# Nanobody variants against an EthD domain-containing protein

The target is a bacterial EthD domain-containing protein.

Target sequence: MFTIRATYIPKDDMYFDKEYYVTHHLPLAKKLLSGHVNYIKLYAEFGTRVMMSENEFRSPGVFVLLVNSKTDVDDFNAFRTSDDVKPLRDDIKNYTNCVPEWTVAEVVM

Starting nanobody, numbered sequentially along the chain: EVQLQASGGGLVQAGGSLRLSCAASRSILEYTKNGWYRQAPGKQRELVASISALGKTKYPDSVKGRFAISRDNAENTVYLQMNSLKPEDTAVYYCNTPLGKDRIFWGQGTQVTVSS

Backbone model:
């Protein structure tokens, strides 16, 4: 299994509209991905902070996709580079000016 | 949509204090820049305080040390504490929350009048 993550990187002049993301962007992502990528779980995390004494702020938002195999990761990368992603990319400005860092990791359970 | 409700204006003597409030209609203020502006009759609207999403504050020299912006994310409210008020601070005060270049939400104004 693999996780695919988009971690939005904070900056001083950022905006991040959590309510818009939850009510508009995530439903749009579920709709478009269901035709292109087989995934186990899709969710988001908000307000990521270090748990230790200073609670340093790390990110306003993180998109997470749990998939079965590397083939599913490749399918996601194909979707991201296709014209079919355009509605999601065009919607980003409606909730943020942050740039996401994309990562993939293997999951062992 | 976001609606912003500014309040707390009024009449005050020079040297006095007022606290303005800007309440948002939904949870929008936590990860976003917020600003207070003022406009006197016949003048352009000017920034008097801003607070970044990360909590950094900025003030023009005309109000620095007298005005303080703060944000309460639990109350979904931005505040402007105005101390040592002067007659030249008399204006209509507005709050905003910009969500990009083309999406700026403004509150209605609240009148501040400072008598000499």
């Amino acid at each position: 299994m693999f996780t695919i993550r988009a971690t939005y990187i904070p900056k001083d002049d950022m905006y991040f509209d959590k309510e818009y993301y939850v009510t508009h962007h995530l439903p749009l992502a579920k709709k478009l991905l269901s035709g292109h990528v087989n995934y186990i779980k899709l969710y988001a995390e908000f307000g990521t902070r270090v748990m230790m004494s200073e609670n340093e702020f790390r990110s306003p938002g993180v998109f997470v996709l749990l998939v079965n195999s590397k083939t599913d990761v490749d399918d996601f990368n194909a979707f991201r580079t296709s014209d079919d992603v355009k509605p999601l990319r065009d919607d980003i400005k409606n909730y943020t000016n942050c740039v996401p860092e994309w990562t993939v990791a293997e999951v062992v359970m | 949509e976001v609606q912003l409700q500014a309040s707390g204006g009024g009449l005050v003597q020079a040297g006095g204090s007022l606290r303005l409030s800007c309440a948002a209609s939904r949870s929008i203020l936590e990860y976003t820049k917020n600003g207070w502006y003022r406009q006197a009759p016949g003048k352009q609207r000017e920034l008097v305080a801003s607070i970044s999403a990360l909590g950094k504050t900025k003030y023009p020299d005309s109000v620095k040390g007298r005005f303080a912006i703060s944000r309460d994310n639990a109350e979904n409210t931005v505040y402007l504490q105005m101390n040592s008020l002067k007659p030249e601070d008399t204006a209509v005060y507005y709050c905003n929350t910009p969500l990009g270049k083309d999406r700026i939400f403004w509150g209605q104004g609240t009148q501040v009048t400072v008598s000499s």

Every structure and binding effect described here is computed, and none has been measured.

1. If the binder carried p.Tyr31Phe/p.Lys101Tyr, would its predicted binding get stronger? No, it would weaken, so the starting design remains the baseline. In CDR1, Tyr31 lies against target Met14, Phe16, Gly47, Phe57 and Pro60 and hydrogen-bonds to the Gly47 backbone. Phe31 loses that bond and the Met14 contact. In CDR3, Lys101 has no lasting contact, and Tyr101 only grazes target Tyr15 and Lys93.

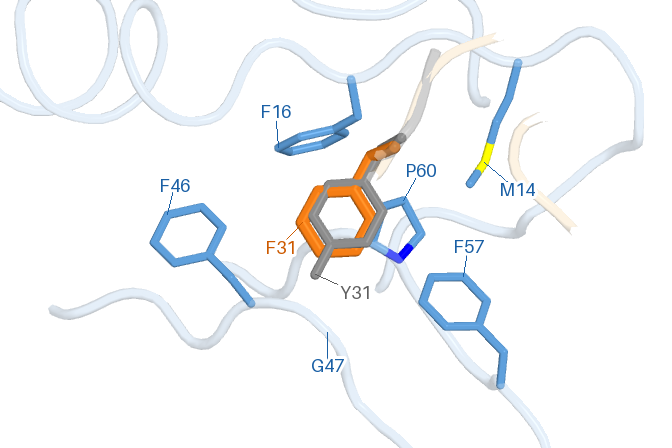
The p.Tyr31Phe replacement near target Phe16, Gly47 and Phe57, with the old side chain gray, the new one orange and target residues blue. Dashes in these pictures mark polar contacts in a single prediction; the text counts only contacts that most of the models share.

2. Does p.Arg26Lys reduce predicted binding to the target? Yes, it reduces it. Arg26 in CDR1 forms salt bridges with target Asp17 and Glu19, whereas Lys26 keeps only the one to Glu19. Arginine's broad, forked tip probably spans the acidic pair better than lysine's single amine.

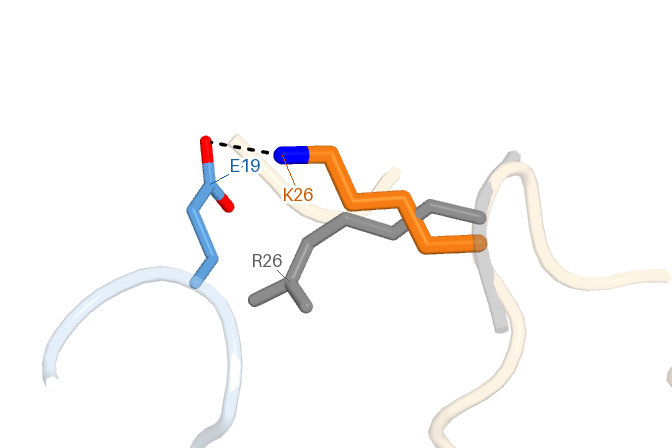
The p.Arg26Lys replacement beside target Glu19, with the old binder laid onto the new pose.

3. Does p.Tyr31Phe alone lower the binder's predicted affinity? Yes, it does. The ring keeps all its packing partners and the main-chain bond to target Phe16 survives, but the hydrogen bond to target Gly47 disappears. Tyrosine's hydroxyl therefore seems useful in this baseline.

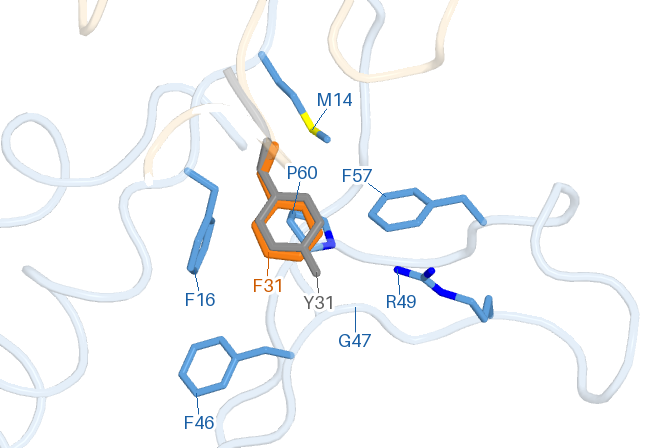
The p.Tyr31Phe replacement among target Met14, Phe16, Gly47, Phe57 and Pro60.

4. With p.Tyr31Phe/p.Thr32Ser/p.Leu99Phe, would modelled binding strengthen? No, it would weaken instead. Phe31 trades target Met14 for Phe46 and again lacks the Gly47 bond. Ser32 in CDR1 rests on target Tyr15, as threonine does. In CDR3, Phe99 keeps leucine's contact with Tyr15 and adds target Asp17, though a nonpolar ring offers little to a carboxylate.

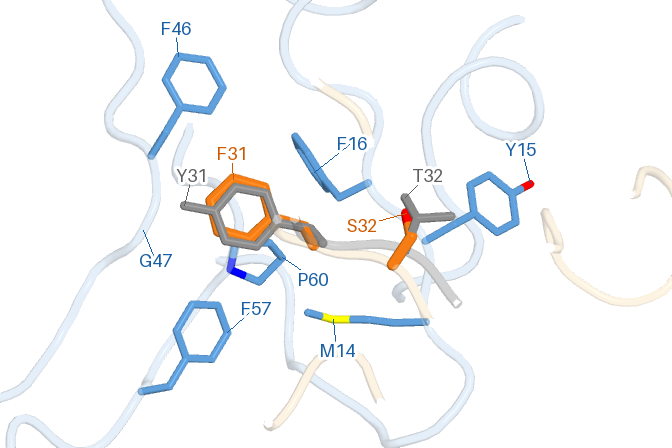
The p.Tyr31Phe/p.Thr32Ser replacements near target Tyr15, Phe16 and Phe46.

5. Is p.Thr32Ser/p.Leu54Phe expected to reduce binding? Yes, it is. Ser32 adds a hydrogen bond to the target's Phe16 backbone. In CDR2, Leu54 touches target Lys11, Asp12 and Phe57, and Phe54 exchanges Asp12 for Pro10. Meanwhile, binder Arg26 loses its salt bridge to Glu19, and Tyr31 no longer packs against Met14 or Phe16. Fitting the larger ring here may disturb CDR1.

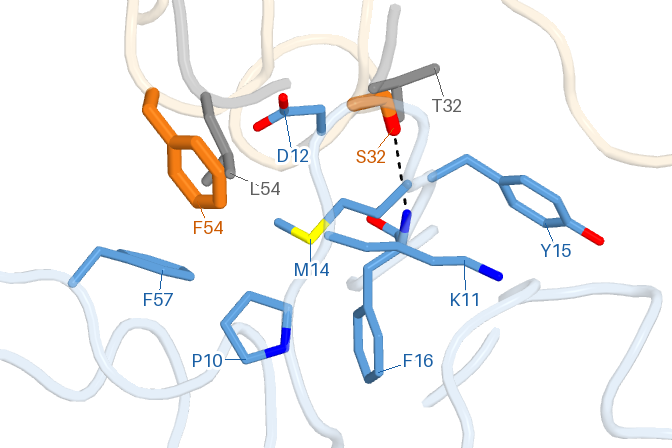
The p.Thr32Ser/p.Leu54Phe replacements near target Pro10, Lys11, Tyr15 and Phe57.

6. Does p.Tyr31Phe/p.Thr32Ser reduce the computed affinity for the target? Yes, it reduces it. Ser32 again bonds to the target's Phe16 backbone, and binder Ser52 gains contact with target Asp12. These gains apparently fail to offset the loss of the Gly47 bond and of binder Ile28's contact with target Asp17.

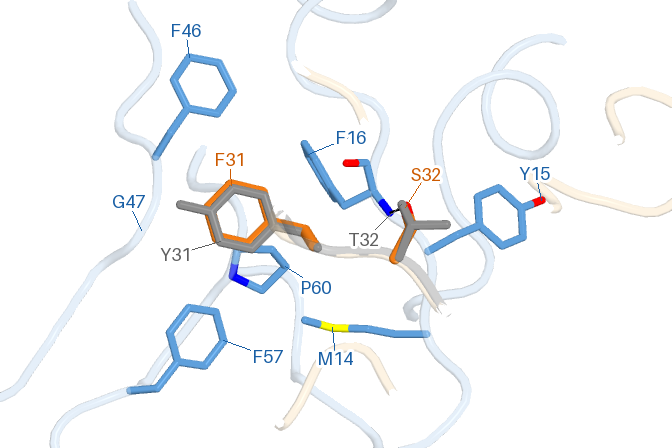
The p.Tyr31Phe/p.Thr32Ser replacements beside target Tyr15, Phe16 and Gly47.

7. If the binder carried p.Tyr31Phe/p.Ala53Gly/p.Leu54Phe, would its predicted binding get stronger? Yes, it would, and this variant becomes the baseline. Phe31 gives up the Gly47 bond and its packing against target Met14 and Phe16, but reaches Phe46. In CDR2, Gly53 mostly withdraws from alanine's contact with Met14, while Phe54 adds Met14 and Pro10 to leucine's partners.

Elsewhere, binder Thr32 and Lys33 gain hydrogen bonds to the backbone of target Phe16 and Met14, respectively, and binder Lys58 forms a salt bridge with Asp12. Glycine may make room for the neighboring ring and let the loops settle, though all three replacements arrive together.

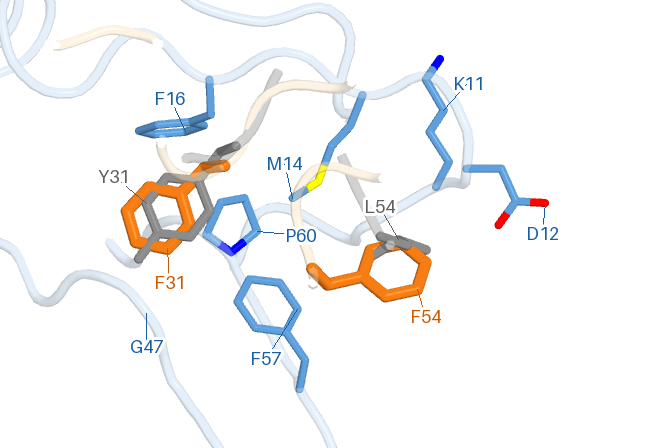
The p.Tyr31Phe/p.Leu54Phe replacements near target Lys11, Asp12, Met14 and Phe57.

8. Does p.Glu30Ile weaken binding in the model? Yes, it weakens it. Glu30 in CDR1 only brushes target Phe16 and Lys18, and Ile30 brushes Phe16 alone. Such faint contacts explain little, although a negative charge near Lys18 may help.

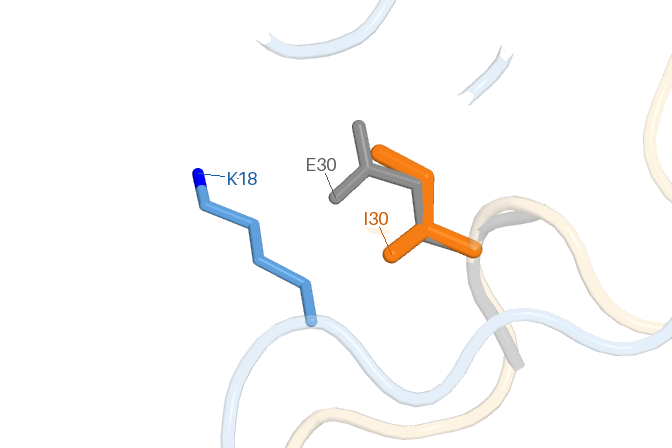
The p.Glu30Ile replacement near target Lys18.

9. Does p.Thr32Leu lower the predicted affinity? Yes, by a large margin. Thr32 sits against target Tyr15 and hydrogen-bonds to the Phe16 backbone. With Leu32, the binder cannot be placed reliably, so its contacts are unknown. Leucine is bulkier and has no hydroxyl, and either difference could matter so close to the target's main chain.

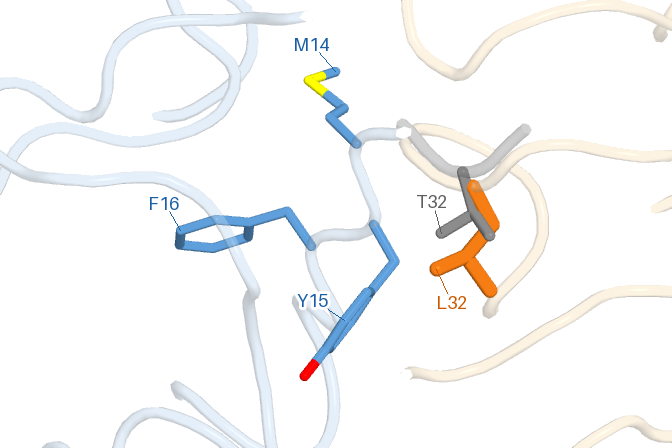
The p.Thr32Leu replacement beside target Met14, Tyr15 and Phe16.

10. Would p.Thr32Ser/p.Lys33Arg/p.Gly53Ala strengthen computed binding? No, it would weaken it greatly. Ser32 preserves threonine's contacts. In CDR1, Arg33 keeps the main-chain bond to target Met14 but loses lysine's contact with Asp13. Ala53 presses on Met14, which glycine hardly reaches. These modest shifts do not readily explain so large a drop.

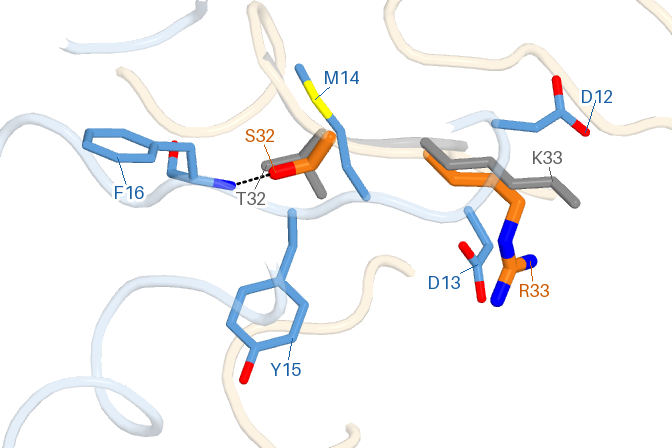
The p.Thr32Ser/p.Lys33Arg replacements along target Asp13, Met14, Tyr15 and Phe16.

11. Does p.Gly53Ala by itself reduce predicted binding? Yes, sharply. The added methyl group meets target Met14, and binder Lys58 loses its salt bridge to Asp12. With Phe54 next door, CDR2 probably needs glycine's small size or backbone freedom. This replacement could also account for much of the drop in variant 10.

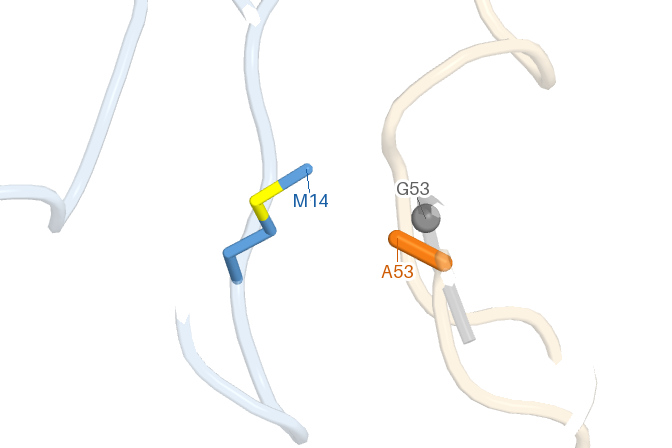
The p.Gly53Ala replacement beside target Met14.

12. Does p.Leu29Phe/p.Leu99His reduce the binder's modelled affinity? No, it raises it, and both replacements enter the baseline. Position 29 in CDR1 makes no lasting target contact with either side chain. Leu99 only skims target Tyr15 by this stage, whereas His99 lies against target Asp17 and hydrogen-bonds to it.

The gain comes despite losing binder Arg26's salt bridge to Glu19, Lys58's to Asp12 and Phe54's contact with Pro10. A polar partner for Asp17 is a plausible cause, but Phe29 may contribute indirectly.

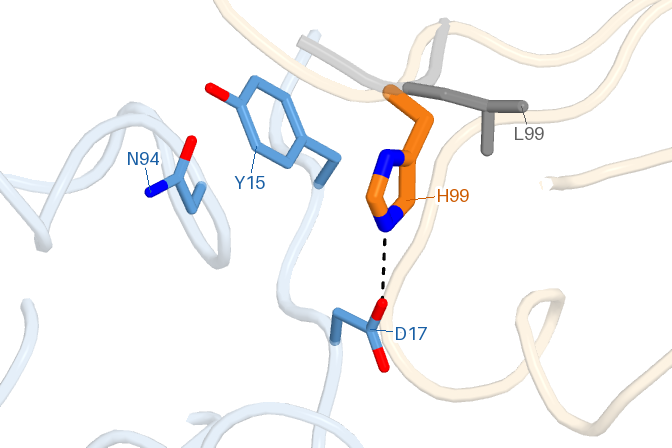
The p.Leu99His replacement near target Tyr15, Asp17 and Asn94.

13. If the binder carried p.Phe31Arg/p.Lys33Leu/p.Ser52Leu, would its predicted binding improve? No, it would be far weaker, with no trustworthy placement on the target. In the baseline, Phe31 nestles among target Phe46, Gly47, Phe57 and Pro60, Lys33 lies against Asp13, and Ser52 in CDR2 grazes Asp12. Putting a charge into a nonpolar patch and leucines beside acidic residues looks unfavorable, but the effects cannot be separated.

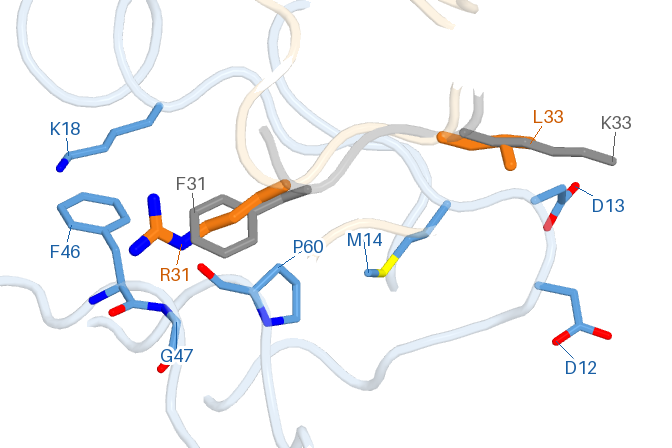
The p.Phe31Arg/p.Lys33Leu replacements near target Asp13, Met14, Phe46 and Pro60.

14. Is p.His99Phe/p.Lys101Leu predicted to reduce binding? Yes, it is, even though binder Lys58 regains its salt bridge. Phe99 still touches target Asp17 but cannot hydrogen-bond to it. Lys101 rests against target Lys93 in this baseline, whereas Leu101 only brushes Tyr15. Either loss in CDR3 could be responsible.

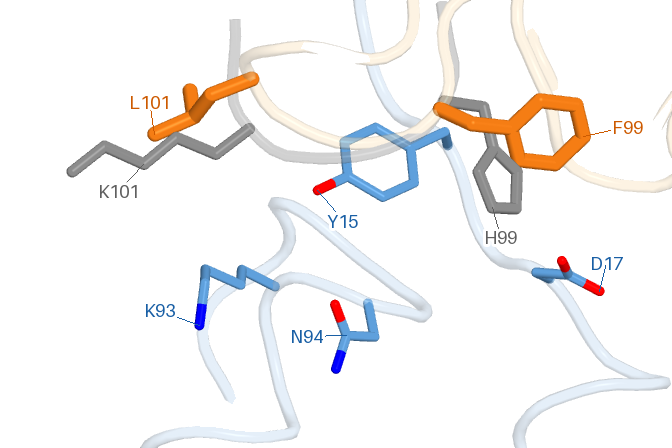
The p.His99Phe/p.Lys101Leu replacements near target Tyr15, Asp17 and Lys93.

15. Does p.Gly53Ala/p.Phe54Leu/p.His99Leu lower the expected affinity? Yes, it lowers it. Ala53 meets target Met14, Leu54 adds Lys11 to the ring's contacts with Asp12 and Phe57, and Leu99 leaves Asp17 for Tyr15. Binder Arg26 and Phe31 recover earlier contacts, but Thr32 and Lys33 lose their bonds to the target's backbone. The drop is milder than in variant 11, perhaps because Ala53 fits better beside leucine than beside phenylalanine.

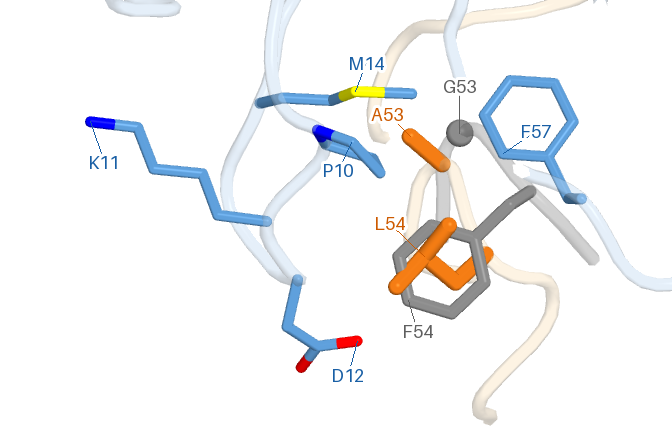
The p.Gly53Ala/p.Phe54Leu replacements near target Lys11, Asp12, Met14 and Phe57.

16. With p.Ser27Asn, would computed binding get stronger? Yes, it would, and the replacement is kept. Both serine and asparagine at this CDR1 position make only glancing contact with target Asp17 and Glu19, so the contacts do not explain the gain.

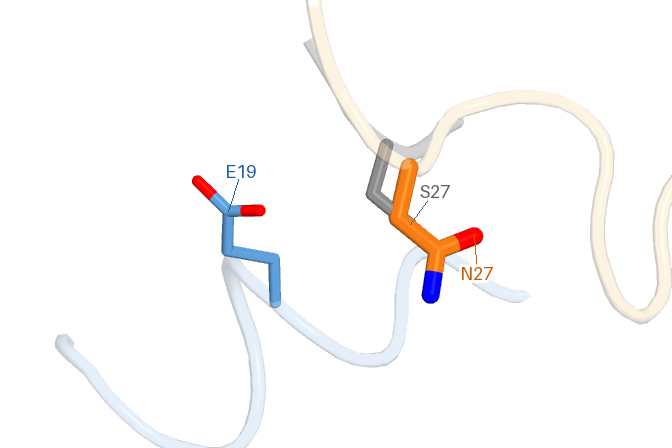
The p.Ser27Asn replacement near target Glu19.

Variant 16 is the best design overall, with a confidently modelled interface and predicted binding far stronger than at the start. It carries p.Ser27Asn/p.Leu29Phe/p.Tyr31Phe/p.Ala53Gly/p.Leu54Phe/p.Leu99His.

Final sequence: EVQLQASGGGLVQAGGSLRLSCAASRNIFEFTKNGWYRQAPGKQRELVASISGFGKTKYPDSVKGRFAISRDNAENTVYLQMNSLKPEDTAVYYCNTPHGKDRIFWGQGTQVTVSS

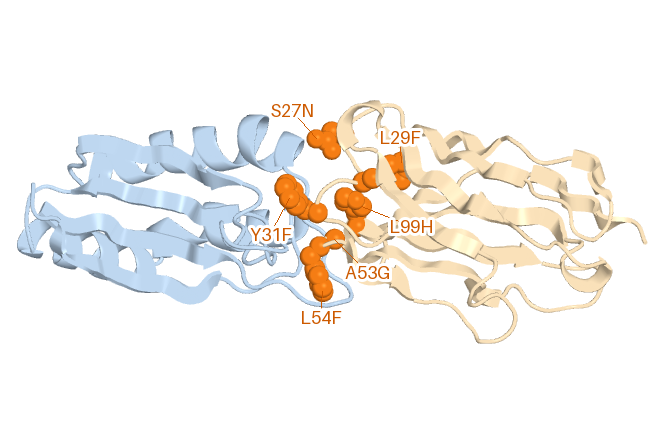
The whole final complex, with the target pale blue, the binder pale orange and side chains that differ from the start as orange spheres.

The predictions favor a binder that follows the target from Lys11 to Glu19, with CDR1 carrying much of the interface. Binder position 31 needs an aromatic ring against target Phe46, Gly47, Phe57 and Pro60. Tyrosine is preferred in the starting design, while phenylalanine serves in the final one. The small, polar Thr32 and the main chain of Lys33 bond to the backbone of target Phe16 and Met14. In CDR2, the favored pairing is Gly53 with Phe54, whose ring covers target Lys11, Asp12 and Phe57.

The target's acidic residues appear to suit basic or polar partners: binder Arg26 and His99 at Asp17, Lys33 at Asp13 and Lys58 at Asp12. In the final model, His99 touches Tyr15 and Asp17 without the earlier hydrogen bond, so that bond is uncertain. Asn27 is favored for reasons that remain unclear.

The predictions argue most strongly against leucine at binder position 32 and against alanine at 53 beside Phe54. They also disfavor lysine at 26, isoleucine at 30, the combination of Arg31, Leu33 and Leu52, and nonpolar side chains at 99 and 101 together.